# A nanobody against a cupin: fitting side chains to a surface of loops

How does a binder grip a surface where nonpolar side chains, glycines and prolines lie among acidic groups? This site on a cupin from an Acidobacteriota bacterium, built from loops and short stretches of strand, poses that problem. Covering nonpolar surface is generally favorable, but polar groups that lose their water need new partners.

Target sequence: MDLKAPVEGHDGIFVIRGGENCRDWNGIHYQVGLSGHNVGSKQLSMNVATIPPGGVACAHIHVGFEVMLYILEGRVRHEYGDGLKQVVENTAGDFIFIEPGVPHEVFNVSGTHPVVAVVARSDPSEWQNIVPYQR

Starting nanobody (VHH): QVQLQESGGGLVQPGGSLRLSCAASGSISTFFLLGWYRQAPGKQRELVAAILKNDQTYYADSVKGRFTISRDNAKNTVYLQMNSLKPEDTAVYYCTAMRARSVDLYWGQGTQVTVSS

Structure prediction before any mutation:
Amino acid sequence: MDLKAPVEGHDGIFVIRGGENCRDWNGIHYQVGLSGHNVGSKQLSMNVATIPPGGVACAHIHVGFEVMLYILEGRVRHEYGDGLKQVVENTAGDFIFIEPGVPHEVFNVSGTHPVVAVVARSDPSEWQNIVPYQR
Amino acid sequence: QVQLQESGGGLVQPGGSLRLSCAASGSISTFFLLGWYRQAPGKQRELVAAILKNDQTYYADSVKGRFTISRDNAKNTVYLQMNSLKPEDTAVYYCTAMRARSVDLYWGQGTQVTVSS
Repeated sequence: MDLKAPVEGHDGIFVIRGGENCRDWNGIHYQVGLSGHNVGSKQLSMNVATIPPGGVACAHIHVGFEVMLYILEGRVRHEYGDGLKQVVENTAGDFIFIEPGVPHEVFNVSGTHPVVAVVARSDPSEWQNIVPYQR
Repeated sequence: QVQLQESGGGLVQPGGSLRLSCAASGSISTFFLLGWYRQAPGKQRELVAAILKNDQTYYADSVKGRFTISRDNAKNTVYLQMNSLKPEDTAVYYCTAMRARSVDLYWGQGTQVTVSS
């Protein structure tokens, strides 16, 4: 397999060093992590998401995959479910599980501090299989 | 338990049109998402169009403006109207359905679309 730099390693263990490879998507600044596109994962992807102060990740749904989040910094609000009527808030140290087919919109409720989270997906594509949802 | 069966694929010249149908063996009105994926040789499967229970639609950028998804709940059928077809649209097209809060996707067997002069 012909891997892109900066993927390092061989013989079944591969490493991405903390690089400057970033992507903005849906109001979130992502540090690119592990996926089928770089390390050739078949089942999973993982990256780090930052929502800037006052930022919003617009409502969307995940098609056929699960998401797990670990909040490293900040305070995040999810509005979710049919019509986005349900609400939960979380802070650093919290874990969040999002089932497929659950609409959600994500808010950084602080005007001064970012939300930073580790994001794991049961989808190796990292950026695929996501559909916008309108309130 | 719900089974999906596609039809309407075939060979068409560039610029032509096709309408794909997906007949379900049961009610489609309860699915949160109904959609069409495609897979070209050597490529990963991609979602090209979807319609949600609330009738919101989604299209991949590569087909936006050319493809239209619709459904008929009374006939338990999902449609994909494909206009202005390009060679890049050549793929096997799969009907899919998803219930809310489920990892399980229902899939059809696929129908071949070939766009070639």

Nothing here has been assayed: the structures and all effects on binding are a model's predictions. Residues are numbered sequentially along each chain, not by an antibody scheme. Each mutant is made from, and compared with, the current lead, meaning the best design so far.

## The CDRs across the site

Problem: What happens when the starting nanobody receives F32I in CDR1 and L105I in CDR3?

Solution: The mutant ranks worse and is set aside. Binder Phe32 rests against target Ile61, Gly101 and Pro103, whereas the smaller Ile32 only grazes the first two. Binder Ile105 keeps leucine's contact with target Gly64 and adds Val63. Losing the broad aromatic face is a plausible cost, but either substitution could be responsible.

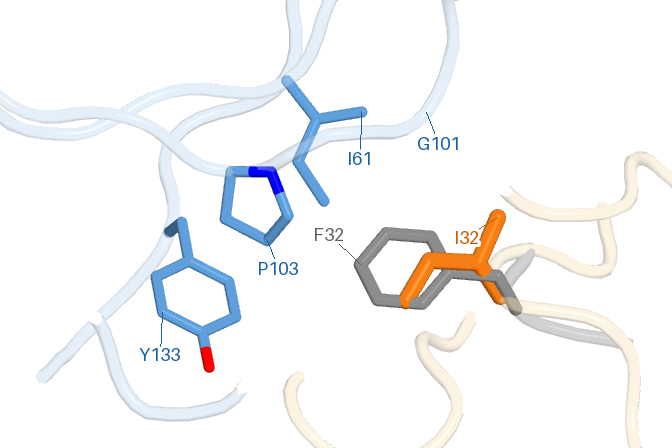
F32I near target Ile61, Gly101, Pro103 and Tyr133, with the old side chain in gray, the new one in orange and target residues in blue. Only one of the repeated predictions is pictured each time, with dashes for its possible hydrogen bonds; the text follows the consensus of the predictions, so the two can differ.

Problem: How does the CDR3 pair R99Y and S102V fare?

Solution: Predicted affinity rises, and this mutant becomes the current lead. Direct contacts do not explain why. Binder position 99 has no lasting contact with the target as either arginine or tyrosine, and position 102 only brushes target Pro100 before and after. Nearby, binder Val103 gains packing against target Phe65, so the pair may act by adjusting how the loop sits.

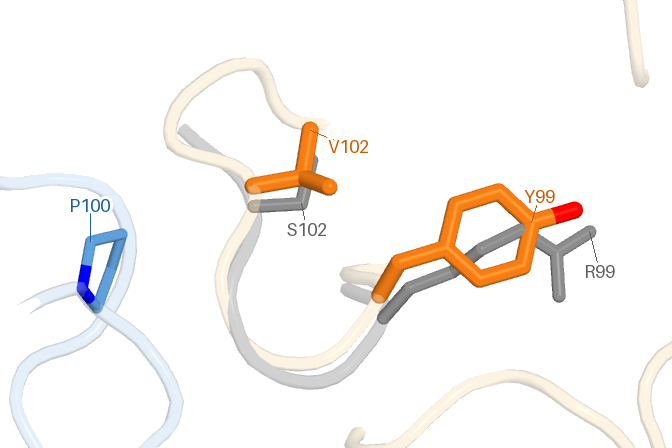
S102V and R99Y, shown with target Pro100.

Problem: What follows from Q56G in CDR2 together with R101N in CDR3?

Solution: The mutant ranks far worse and is dropped. In the current lead, binder Gln56 hydrogen-bonds to the backbone of target Pro132 and Gln134. Binder Arg101 forms a salt bridge with target Glu99, lies against Glu99 and Val102, and shares a backbone hydrogen bond with Pro100. The mutant cannot be placed reliably on the target, perhaps because it gives up two anchoring side chains at once.

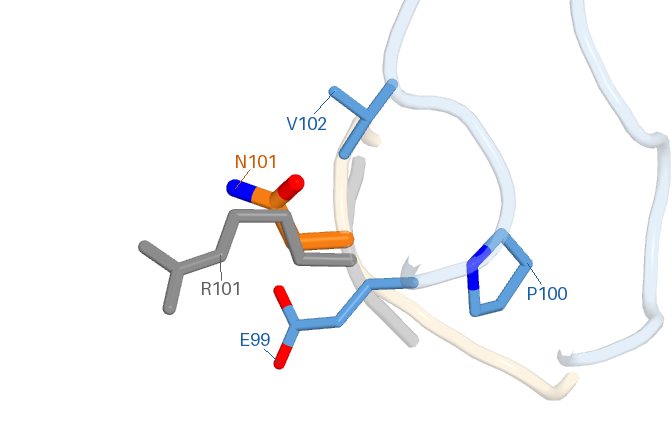
R101N beside target Glu99, Pro100 and Val102.

Problem: What does L105I in CDR3 do on its own?

Solution: Computed binding goes down sharply, so leucine stays. Both isomers touch target Val63 and Gly64, but binder Val103 loses its packing against target Phe65. Isoleucine branches closer to the backbone and may shift the neighboring part of CDR3. This substitution may therefore have contributed to the first mutant's decline, although the background differs.

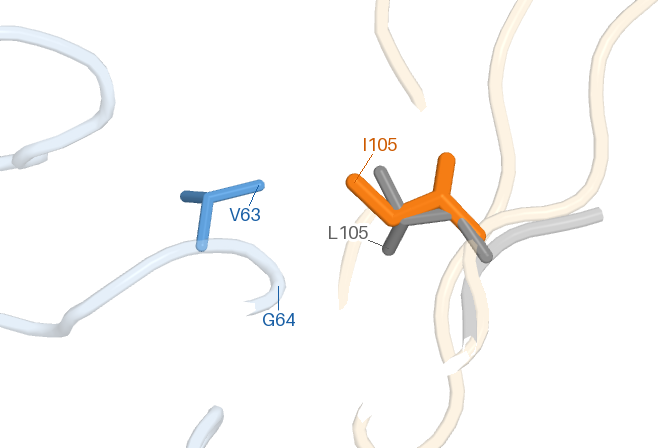
L105I beside target Val63 and Gly64.

Problem: How does the complex respond to Q56Y in CDR2 and V103S in CDR3?

Solution: The pair is predicted to destabilize it greatly and is not kept. Binder Tyr56 retains the hydrogen bond to the backbone of target Pro132 but loses the one to Gln134. Binder Ser103 hydrogen-bonds to target Glu66, giving up valine's packing against Phe65, Glu66 and Pro100. The new bond may be poor payment for that lost cover, though the two substitutions cannot be separated.

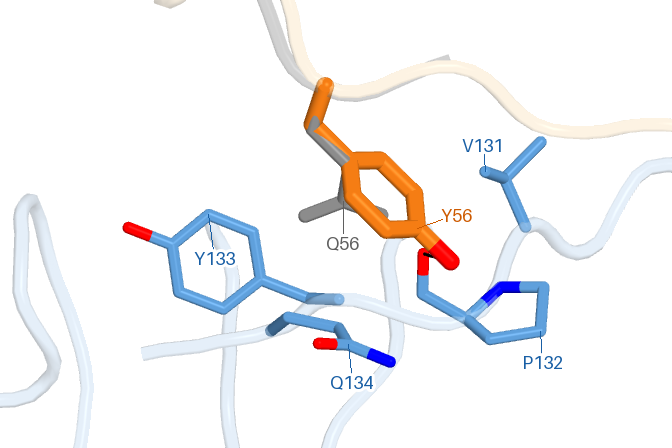
Q56Y along target Val131, Pro132, Tyr133 and Gln134.

## The loop around target Gly101

Problem: What is the effect of N54D in CDR2 combined with A100Y in CDR3?

Solution: Computed binding goes up, and both substitutions enter the current lead. Binder position 54 just skims target Tyr133 either way. Binder Ala100 hardly reaches target Pro100 and Gly101, while Tyr100 settles against target Gly101 and Val102. Glycine leaves its backbone accessible to a flat ring, making tyrosine the likelier contributor, though this pair does not isolate it. Elsewhere, binder Met98 gains contact with target Pro100, binder Phe32 loses target Pro103, and binder Gln56 loses its bond to target Pro132.

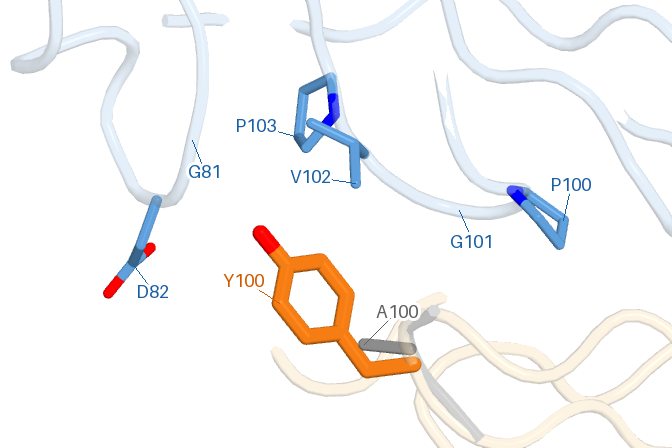
A100Y near target Gly81, Asp82 and the stretch from Pro100 to Pro103.

Problem: What comes of exchanging one aromatic residue for another in CDR1, with F32W?

Solution: The substitution is predicted to stabilize the complex and is carried forward. Binder Trp32 keeps phenylalanine's contacts with target Ile61 and Gly101, extends to Asp82 and Pro103, and hydrogen-bonds to the Gly101 backbone. The indole offers a wider face and an NH donor, which probably suit this mix of nonpolar surface and open backbone. Binder Tyr100 also gains a hydrogen bond to the target Asp82 backbone and packing against Pro103, while binder Met98 loses target Pro100.

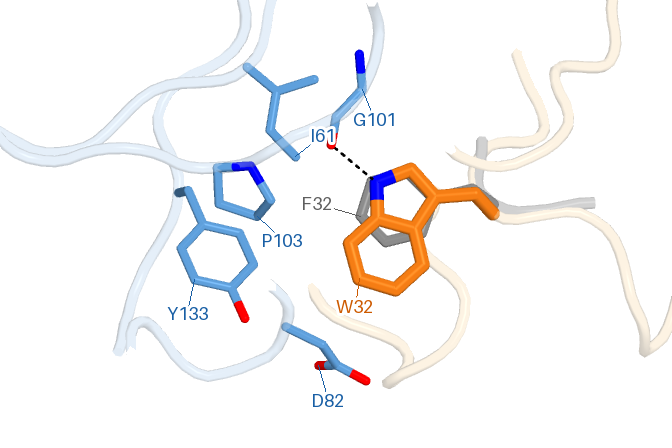
F32W among target Ile61, Asp82, Gly101, Pro103 and Tyr133.

Problem: How do the adjacent CDR3 substitutions Y100N and R101Y perform?

Solution: Predicted affinity falls steeply, and the current lead stands. Binder Asn100 makes only glancing contact with the target loop and lacks tyrosine's bond to target Asp82. Binder Tyr101 preserves arginine's packing and backbone hydrogen bond but cannot form the salt bridge to target Glu99. Binder Gln56 and Val103 also lose packing against target Tyr133 and Phe65, respectively. Both the lost ring and the lost charge may matter.

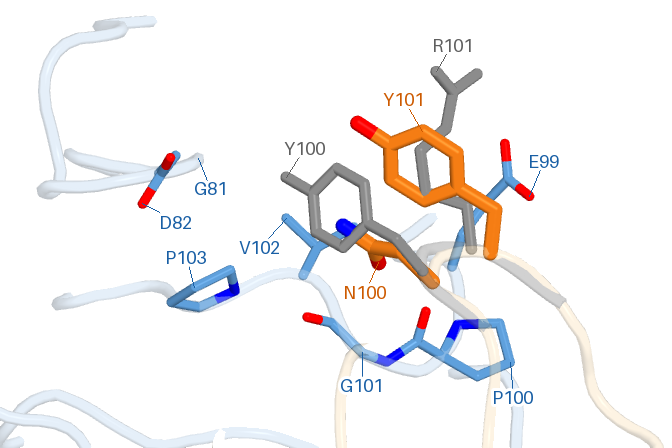
Y100N and R101Y with target Gly81, Asp82 and the stretch from Glu99 to Pro103.

Problem: What if phenylalanine enters both CDR1 and CDR3, through L33F and R101F?

Solution: This mutant ranks far worse and is discarded. In the current lead, binder Leu33 touches target Val63 and binder Arg101 pairs with target Glu99. No trustworthy arrangement emerges for the mutant, so its contacts are unknown. Crowding at position 33 and the missing charge at 101 are both possible causes.

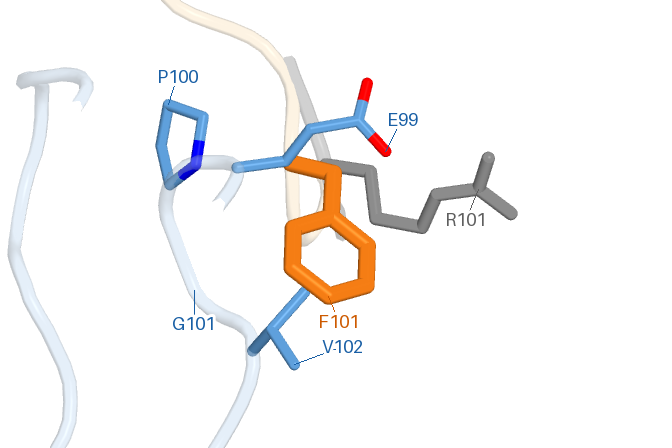
R101F, with the mutant laid onto the earlier design's pose, near target Glu99, Pro100, Gly101 and Val102.

## Side chains facing target Val63 and Asp82

Problem: How does L33M in CDR1 compare with the current lead?

Solution: Computed binding is essentially unchanged, and leucine is retained. Binder Met33 meets target Val63 just as Leu33 does, and binder Met98 picks up contact with target Gly101. Position 33 appears to accept either of these similarly sized nonpolar side chains.

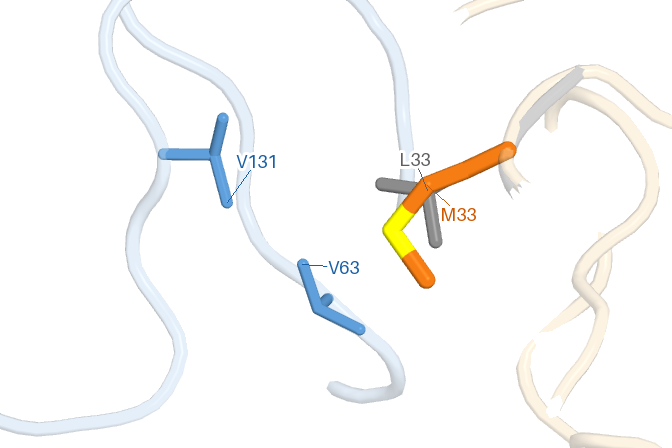
L33M beside target Val63 and Val131.

Problem: What results from W32Y in CDR1 plus Y100K in CDR3?

Solution: Predicted affinity falls, so neither is adopted. Binder Tyr32 still covers target Ile61 and Gly101 and hydrogen-bonds to Asp82, but loses Pro103 and the bond to the Gly101 backbone. Binder Lys100 forms a salt bridge with target Asp82 in place of tyrosine's packing and backbone bond. Together, the new polar contacts seem worth less than the ring contacts they replace.

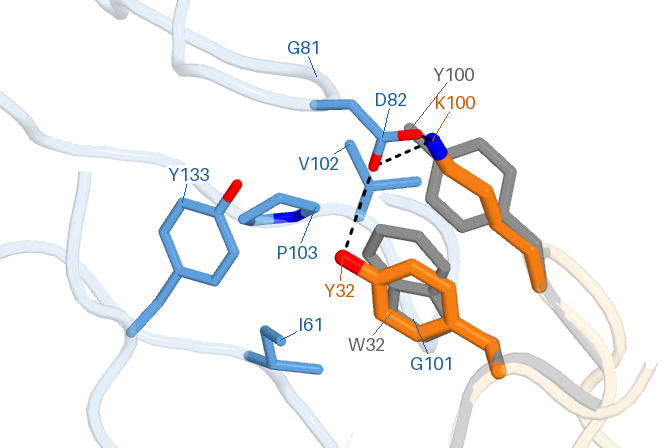
W32Y and Y100K with target residues including Ile61, Asp82, Gly101 and Pro103.

Problem: What does the single substitution M98Y do in CDR3?

Solution: It is predicted to destabilize the complex substantially, and methionine stays. Binder Met98 lies against target Val63, whereas Tyr98 contacts target Pro100 and Gly101 and hydrogen-bonds to the Pro100 backbone. The effects spread: binder Trp32 gains target Tyr133 and binder Leu47 gains target Val63, but the binder's framework Tyr37 loses its hydrogen bond to target Asn129. Binder Gln56 and Tyr100 lose packing too. The rigid ring may force the nanobody into a poorer overall fit despite its local gains.

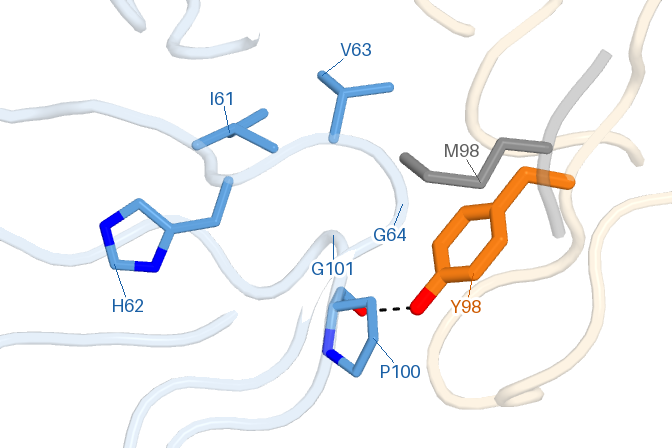
M98Y near target Ile61, His62, Val63, Gly64, Pro100 and Gly101.

## CDR2 and the target's C-terminal segment

Problem: Where does D54T in CDR2 leave the design?

Solution: It ranks about the same, and the current lead keeps aspartate. Binder Asp54 only grazes target Tyr133, and Thr54 makes no persistent contact, although binder Gln56 regains its bond to the target Pro132 backbone. Aspartate thus seems dispensable, which supports the inference that A100Y drove the earlier paired gain.

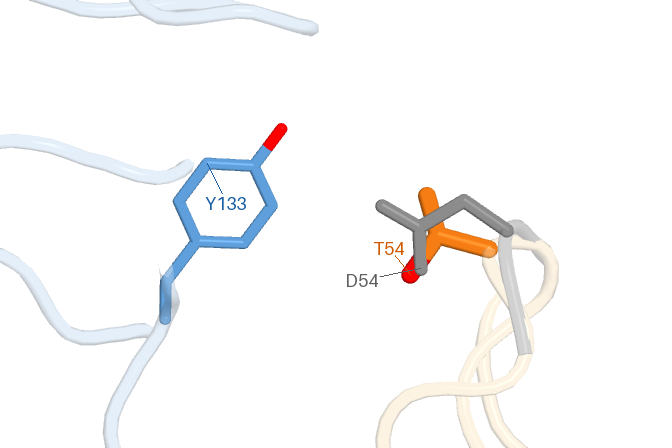
D54T beside target Tyr133.

Problem: How does Y58H in CDR2 affect the complex?

Solution: Predicted affinity holds roughly level, and tyrosine remains. Binder His58 rests on target Val131 and Pro132, as Tyr58 does. A smaller ring apparently covers this nonpolar patch adequately, with no evident need for the tyrosine hydroxyl.

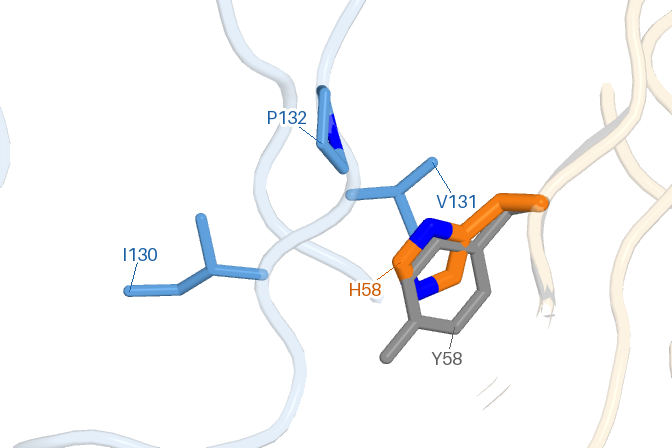
Y58H along target Ile130, Val131 and Pro132.

## The binder's aromatic positions and their surroundings

Problem: What happens with Y100P and V102T, both in CDR3?

Solution: Computed binding goes down by a wide margin, and the mutant is dropped. Binder Pro100 scarcely reaches target Pro100 and has none of tyrosine's packing or hydrogen bonding. Binder position 102 remains marginal as threonine. Binder Leu52 and Gln56 lose target Tyr133, and binder Arg101 loses target Val102. The missing aromatic ring and proline's backbone restraint are likely causes, though threonine may contribute.

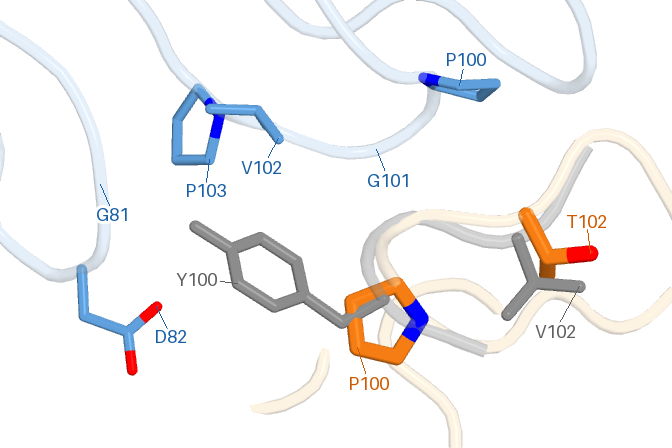
Y100P and V102T with target Gly81, Asp82 and the stretch from Pro100 to Pro103.

Problem: How does Y58R in CDR2 fare alongside V103P in CDR3?

Solution: The mutant ranks worse, leaving the current lead in place. Binder Arg58 maintains packing against target Val131 and Pro132 and adds a hydrogen bond to the Pro132 backbone. Binder Gln44 also gains a bond to target Gln128. Binder Pro103, however, keeps target Pro100 while losing Phe65. That loss, or a stiffer loop, may outweigh the added bonds, but neither substitution is tested alone.

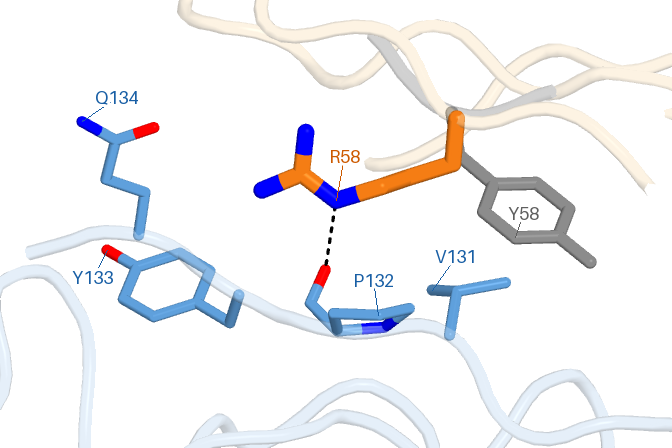
Y58R along target Val131, Pro132, Tyr133 and Gln134.

Problem: What is the outcome of Y100R alone in CDR3?

Solution: Predicted affinity falls sharply, so tyrosine is kept. Binder Arg100 forms a salt bridge with target Asp82 and still touches Gly101, but gives up target Val102, Pro103 and the bond to the Asp82 backbone. Binder Val103 also loses target Phe65. This mutant isolates position 100 and suggests that a charge pair, which must pay to shed water, cannot replace the fitted ring.

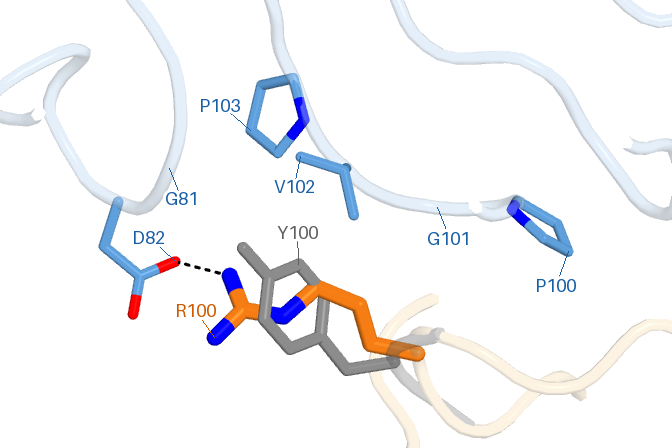
Y100R near target Gly81, Asp82 and the stretch from Pro100 to Pro103.

Problem: What do W32E in CDR1 and R101L in CDR3 do together?

Solution: They are predicted to destabilize the complex severely, and neither is retained. Binder Glu32 loses tryptophan's contacts and puts a negative charge near target Asp82, where repulsion is expected. Binder Leu101 still touches target Glu99 and keeps the backbone bond with Pro100, but has no salt bridge. Binder Tyr100 loses the contacts with target Asp82 and Pro103 that arrived with Trp32, hinting that the two rings support each other.

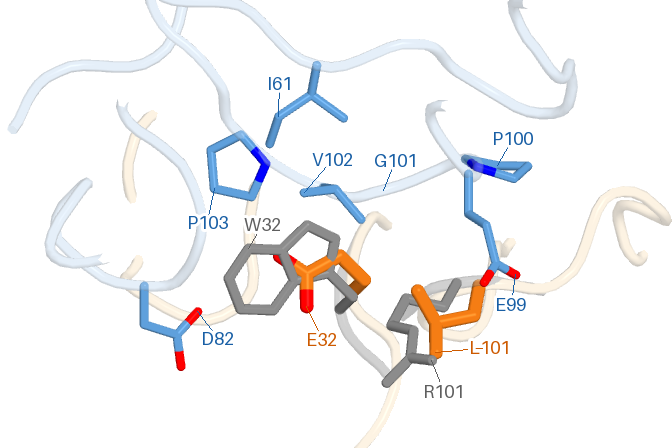
W32E and R101L with target Ile61, Asp82 and the stretch from Glu99 to Pro103.

## The whole interface

The best design is the mutant that introduces F32W, which also carries N54D, R99Y, A100Y and S102V. It ranks far better than the starting nanobody, and its interface is predicted with confidence.

Final sequence: QVQLQESGGGLVQPGGSLRLSCAASGSISTFWLLGWYRQAPGKQRELVAAILKDDQTYYADSVKGRFTISRDNAKNTVYLQMNSLKPEDTAVYYCTAMYYRVVDLYWGQGTQVTVSS

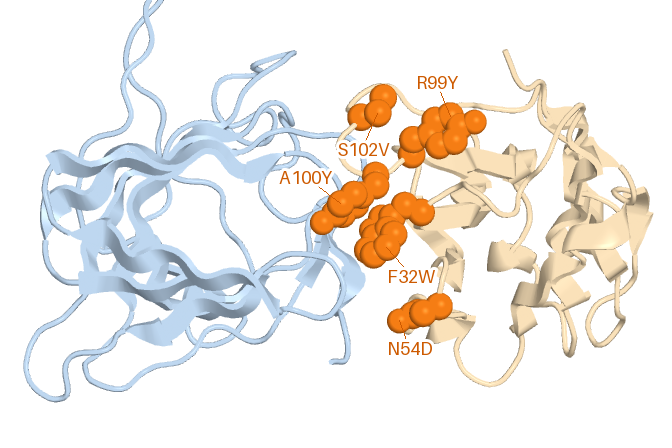
The whole final complex, with the target in pale blue, the binder in pale orange and the side chains that differ from the start as orange spheres.

The predictions favor large aromatic side chains that can also hydrogen-bond to the target's backbone. Binder Trp32 and Tyr100 both cover target Gly101 and Pro103, bonding to Gly101 and Asp82, respectively, and single substitutions support each choice. Beside them, binder Arg101 supplies a positive charge for target Glu99. Every mutant lacking it ranks far worse, although each carries a second substitution.

Around this center, the predictions favor nonpolar side chains of particular shapes: binder Met98 against target Val63, binder Leu105 against target Val63 and Gly64, and, on evidence from paired substitutions only, binder Val103 against target Phe65 and Pro100. Binder Leu52 covers target Ile61 and Tyr133, while binder Tyr37 and Gln56 provide hydrogen bonds to target Asn129 and Gln134. The binder has some latitude at position 33 (leucine or methionine), 54 (aspartate or threonine) and 58 (tyrosine or histidine).

The predictions argue against tyrosine at binder position 98, isoleucine at 105, and probably an acidic residue at 32 near target Asp82. They also disfavor giving up fitted packing for a new hydrogen bond or salt bridge, most clearly when a positive side chain replaces binder Tyr100.